# Nanobody substitutions against Campylobacter PARA protein

The target is the PARA protein from Campylobacter: MIVSVVNEKGGSGKSTLAVNLAFAFAEKQKTLLLDTDPQRSTNVFSNIRAENKLPTMFSNVCKFGSSLKEELNEMKKIFQTIVIDTSGRDTKDTRLAMLSSDVIVIPVVPSQFDVDVLEHMLNVFDEVKTLNSKLLGFILPNRVSPNPFLSKDVENLNVYINELIKEKKIENIHLLNHCIHERQTYRKSIIEGKSLDEFCDKKDKALKEFEAFFSEINCVIKETK

The starting nanobody, numbered sequentially along its chain, is: EVQLVESGGGVVQPGGSLRLSCAASGFTFSVATLYWYRQAAGIERELIAAIGLRGRTHYVDSVKGRFTISRDNSENTMYLQMNSLRAEDTGLYYCARNKRAVAPEDADLSNIGSWGQGTLVTVSS

All structures and binding outcomes here come from computation, not experiment.

## CDR1 and the helix bearing target Glu167

The first design carries p.Ser30Asp + p.Val31Thr in CDR1, and its predicted binding shows a large loss relative to the start. Originally, binder Ser30 hydrogen-bonds to target Glu167, while Val31 rests against target Tyr160, Glu163 and Leu164. The variant has no reliable bound position. Aspartate probably repels the glutamate, and threonine brings a hydroxyl to a partly hydrophobic patch, but their effects cannot be separated. The start remains the incumbent, the best design so far and the one on which the next is built.

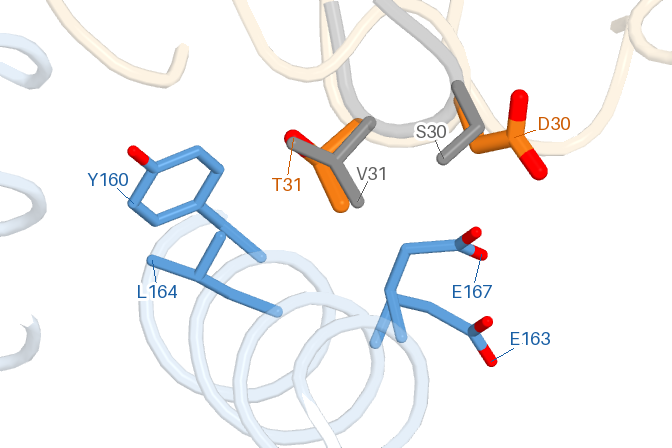
The p.Ser30Asp + p.Val31Thr sites, with old side chains in gray, new ones in orange, and target Tyr160, Glu163, Leu164 and Glu167 in blue. Each close-up shows one of several predicted models, with close polar atoms joined by dashes; the text goes by what most predictions agree on, which may be fewer bonds.

Binding-wise, the p.Ser30Tyr variant is predicted to be severely impaired. Tyrosine keeps a hydroxyl, but carries it much farther out than the serine that bonds to target Glu167, and the complex cannot be modelled with confidence. Both changes tried here suggest a need for a small, neutral hydrogen-bond donor. Ser30 stays.

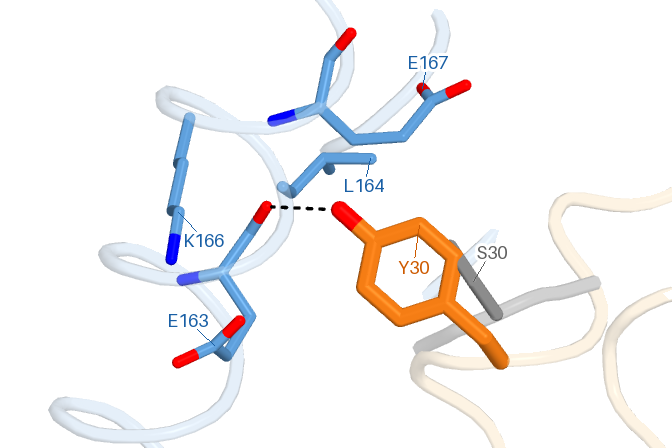
Binder p.Ser30Tyr with target Glu163, Leu164, Lys166 and Glu167.

## Around the target's Ser111–Glu119 segment

From what the model says, p.Arg100Trp in CDR3 likely diminishes binding. The binder's arginine lies along the target loop at Ser111, Gln112 and Phe113, whereas the tryptophan variant finds no dependable placement. A rigid double ring may be harder to accommodate than a flexible chain. The substitution is dropped.

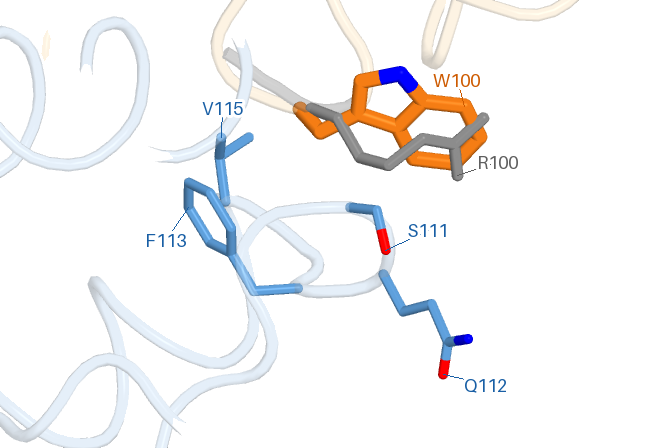
Binder p.Arg100Trp with target Ser111, Gln112, Phe113 and Val115.

It seems that p.Phe27His, placed in the incumbent's CDR1, is strongly unfavorable to predicted binding. Phe27 only grazes target Glu119, so direct contact does not explain why the variant's bound position becomes uncertain. A phenylalanine here often supports CDR1 from within, a job the smaller, more polar histidine may do poorly. Phe27 is retained.

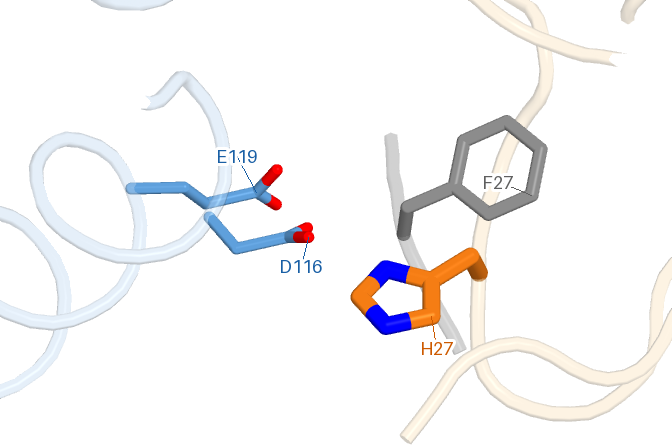
The p.Phe27His variant laid onto the earlier design's pose, with target Asp116 and Glu119.

## CDR2 and CDR3

For p.Arg56Gly + p.Ala103Gly, the computed result is a gain in binding over the incumbent. Binder position 56, in CDR2, makes no persistent target contact with either residue, and position 103, in CDR3, merely brushes target Asn156 before and after. The salt bridge from binder Asp106 to target Lys152 is actually lost, so the contacts do not explain the gain. Glycine might let the loops settle differently, but neither substitution can be credited alone. Both are carried forward.

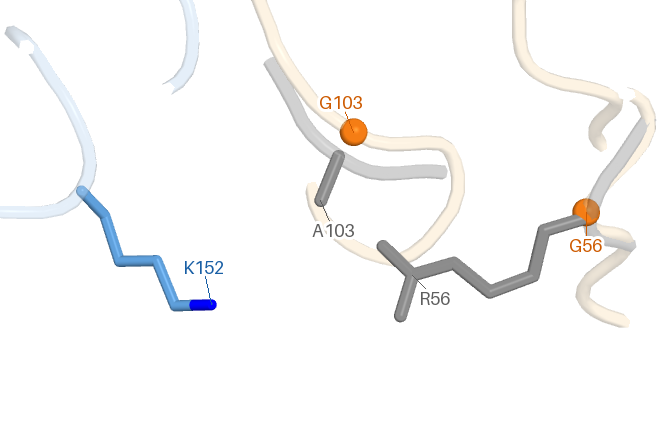
Binder p.Arg56Gly + p.Ala103Gly with target Lys152.

In terms of modelled binding, the p.Arg100Tyr variant is improved. In this incumbent, binder Arg100 only skims target Ser111, Gln112, Phe113 and Val115. Tyrosine sits more firmly against Gln112, Phe113 and Asp114, although binder Ala101 loses its contact with target Asn156. Since tryptophan fared worse, albeit in the starting background, aromaticity alone seems insufficient; a single ring with a polar tip may better match this partly polar loop. Tyr100 joins the incumbent.

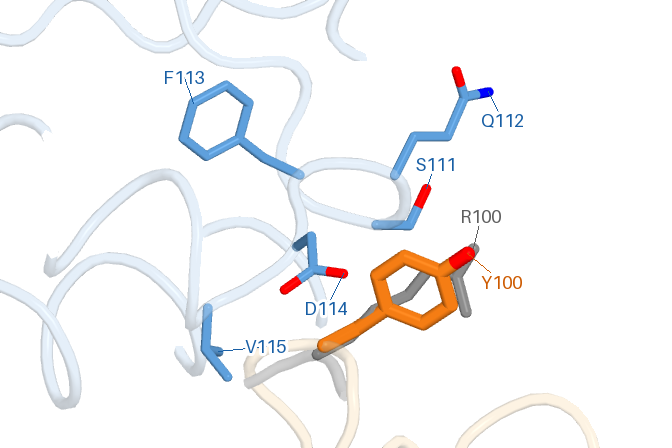
Binder p.Arg100Tyr with the target segment from Ser111 to Val115.

## The surface around target Tyr160

According to the model, p.Val31Trp + p.Arg54Asn likely diminishes binding a great deal. Binder Trp31 keeps valine's contacts with target Tyr160 and Leu164, gives up Glu163, reaches Val115, Leu118 and Glu119, and hydrogen-bonds to the Tyr160 backbone. In CDR2, Arg54 leans on target Val159 and forms a salt bridge with Glu163, whereas Asn54 makes no lasting contact.

Binder Thr33 and Leu53 gain interactions with target Tyr160, but binder Thr28 loses its backbone hydrogen bond to target Glu119 and its packing against Leu164 and Glu167. The bulky ring may displace CDR1, or the missing salt bridge may matter more. Either way, the new contacts do not appear to repay the losses, and neither substitution is kept.

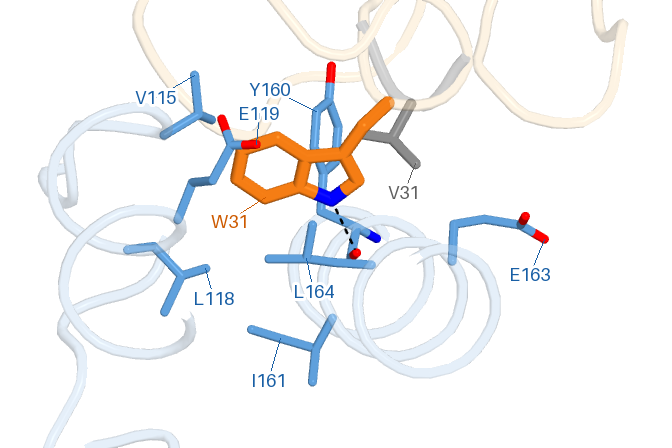
Binder p.Val31Trp with target Val115, Leu118, Glu119, Tyr160, Glu163 and Leu164.

Placed in the incumbent's CDR3, p.Ala101Pro seems inconsequential for predicted binding. Alanine contacts target Leu157 and Tyr160. Proline keeps these and adds Val115 and Asn156, while binder Lys99 loses its packing against target Asp114. The small nonpolar ring apparently fits, with gains and losses perhaps cancelling. The incumbent keeps Ala101.

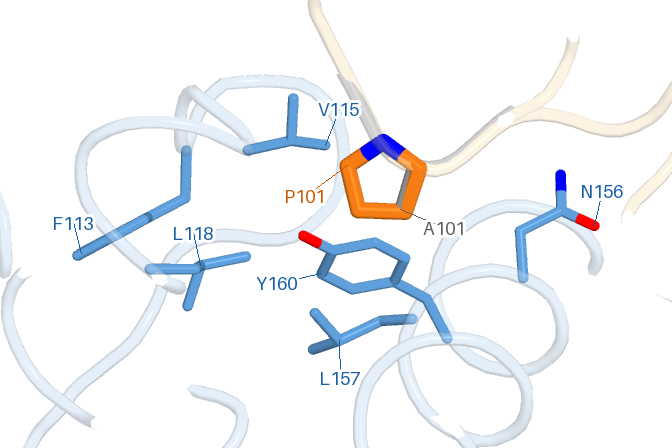
Binder p.Ala101Pro with target Val115, Asn156, Leu157 and Tyr160.

## CDR1 and CDR3 across the target's loop and helices

With p.Thr28Arg + p.Tyr100Arg, the prediction is a large loss of binding relative to the incumbent. Binder Thr28 holds target Glu119 through backbone and side-chain hydrogen bonds and nestles against Leu164 and Glu167, while Tyr100 covers the target loop. The variant cannot be placed reliably. Restoring Arg100 undoes an earlier gain, and Arg28 may be too long for its site despite the nearby acids, though its share is not isolated. The incumbent stands.

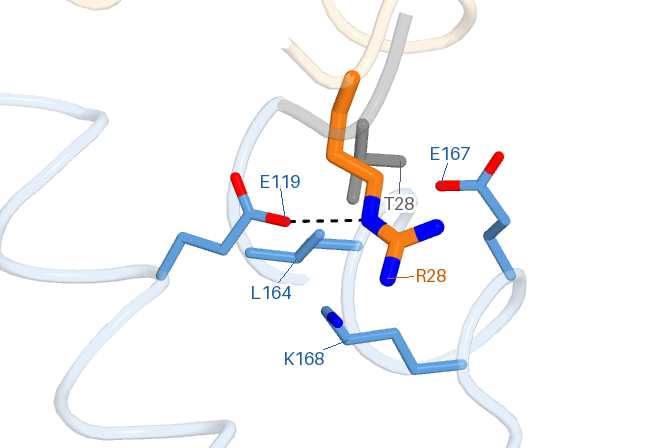
Binder p.Thr28Arg with target Glu119, Leu164, Glu167 and Lys168.

Binding-wise, p.Val31Trp + p.Ala101Leu is expected to be heavily impaired. Binder Val31 and Ala101 both meet target Tyr160, and enlarging them together leaves no trustworthy complex to inspect. Crowding around that ring is a reasonable inference. Both designs with Trp31 fare badly, but each has a second substitution, so tryptophan remains only a suspect. This pair is set aside.

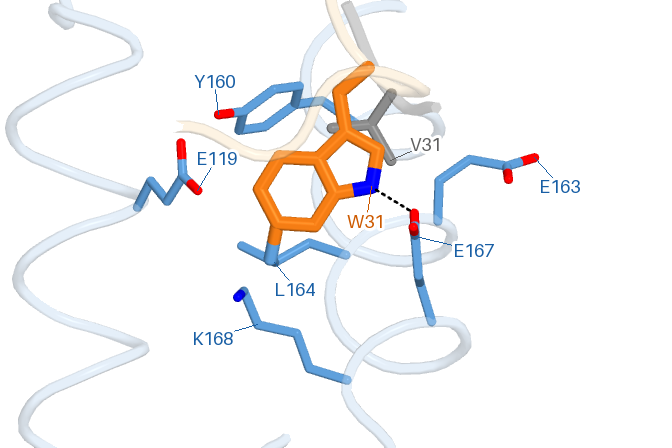
Binder p.Val31Trp with target Glu119, Tyr160, Glu163, Leu164 and Glu167.

The model indicates that p.Thr28Tyr likely weakens binding sharply. The binder's tyrosine lies against target Glu119, Leu164 and Lys168 and hydrogen-bonds to Asn123 and Lys168, while binder Arg97 gains a salt bridge to target Glu119. However, threonine's hydrogen bonds to Glu119 and its contact with Glu167 disappear. A short side chain probably lets the CDR1 backbone approach Glu119 closely, which would also fit the arginine result. Thr28 stays.

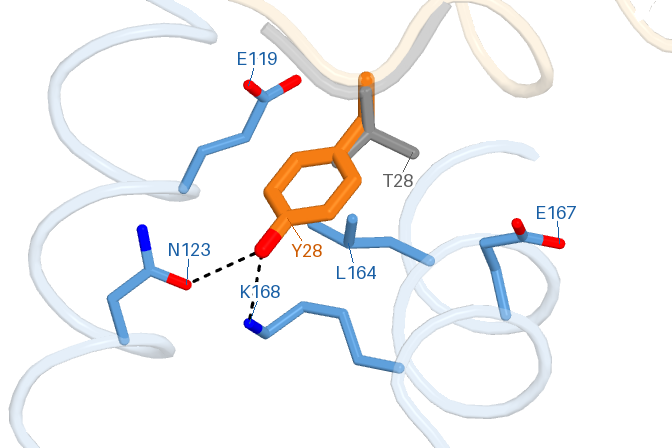
Binder p.Thr28Tyr with target Glu119, Asn123, Leu164, Glu167 and Lys168.

It appears that p.Arg97Ala + p.Tyr100Thr is highly unfavorable to computed binding. Binder Arg97 forms a salt bridge with target Asp116, which alanine cannot make, and threonine offers much less surface than Tyr100 to target Gln112, Phe113 and Asp114. No convincing bound arrangement emerges. Either loss could contribute, and both substitutions are discarded.

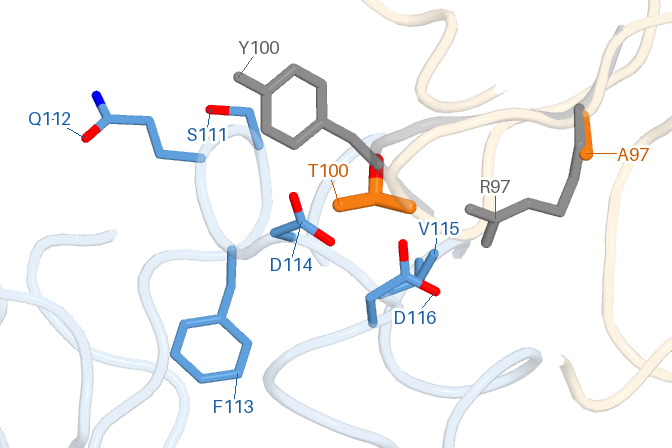
The p.Arg97Ala + p.Tyr100Thr variant laid onto the earlier design's pose, with target Ser111 through Asp116.

## Contacts at target Val159 and Asp116

For p.Leu53Ile in CDR2, predicted binding comes out about level with the incumbent. Leucine rests on target Val159 and Glu163, and isoleucine does the same while also reaching Tyr160. This patch seems to accept either branching pattern in a hydrophobic side chain of this size. Leu53 is retained.

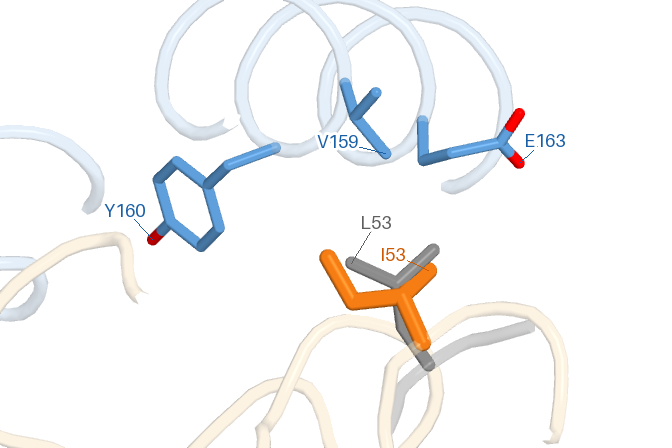
Binder p.Leu53Ile with target Val159, Tyr160 and Glu163.

As for binding, the p.Arg97Lys variant is predicted to be improved. Both residues form a salt bridge from CDR3 to target Asp116, so the contacts alone do not explain the difference. Lysine's more compact charged group may fit the space more comfortably. This design becomes the incumbent.

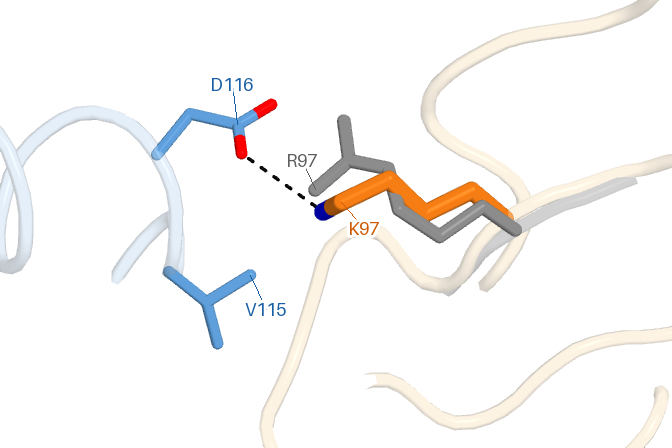
Binder p.Arg97Lys with target Val115 and Asp116.

## The whole interface

The best design overall carries p.Arg56Gly + p.Arg97Lys + p.Arg100Tyr + p.Ala103Gly. Its predicted binding is far better than that of the start, although confidence in the modelled interface is only moderate.

Its sequence is: EVQLVESGGGVVQPGGSLRLSCAASGFTFSVATLYWYRQAAGIERELIAAIGLRGGTHYVDSVKGRFTISRDNSENTMYLQMNSLRAEDTGLYYCAKNKYAVGPEDADLSNIGSWGQGTLVTVSS

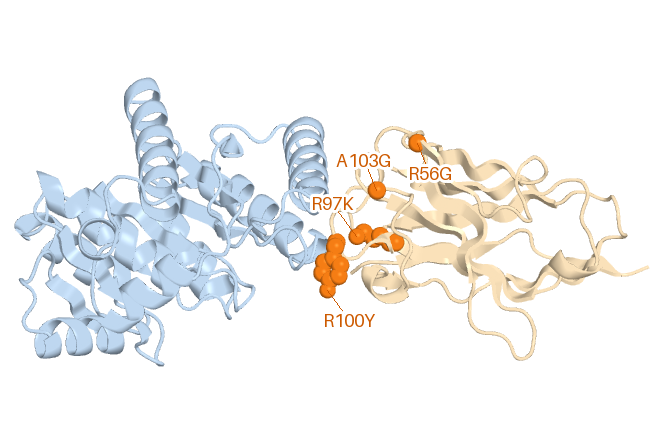
The whole final complex, with the target in pale blue, the binder in pale orange, and side chains that differ from the start as orange spheres.

Against this target, the predictions favor compact CDR1 side chains on the helices. Binder Thr28 hydrogen-bonds to target Glu119, Ser30 to target Glu167, and Val31 fits against target Tyr160, Glu163 and Leu164. Phe27 is worth keeping, possibly as support for the loop. In CDR2, leucine or isoleucine at 53 serves beside Arg54 on target Val159.

In CDR3, they favor a positive charge at 97 facing target Asp116, with lysine ahead of arginine, and tyrosine at 100 against target Gln112 and Phe113. Binder Lys99 supplies a backbone hydrogen bond to target Val115, and a small nonpolar residue at 101, alanine or proline, suits target Leu157 and Tyr160. The glycines at 56 and 103 are supported only as a pair.

The predictions argue against histidine at binder position 27, tyrosine at 28 or 30, and tryptophan at 100. On the weaker evidence of paired substitutions, they also discourage arginine at 28, an acid at 30, bulk at 31 or 101, and removing the charge at 54 or 97. Above all, they favor preserving the close hydrogen bonds of CDR1 over adding contacts with larger side chains.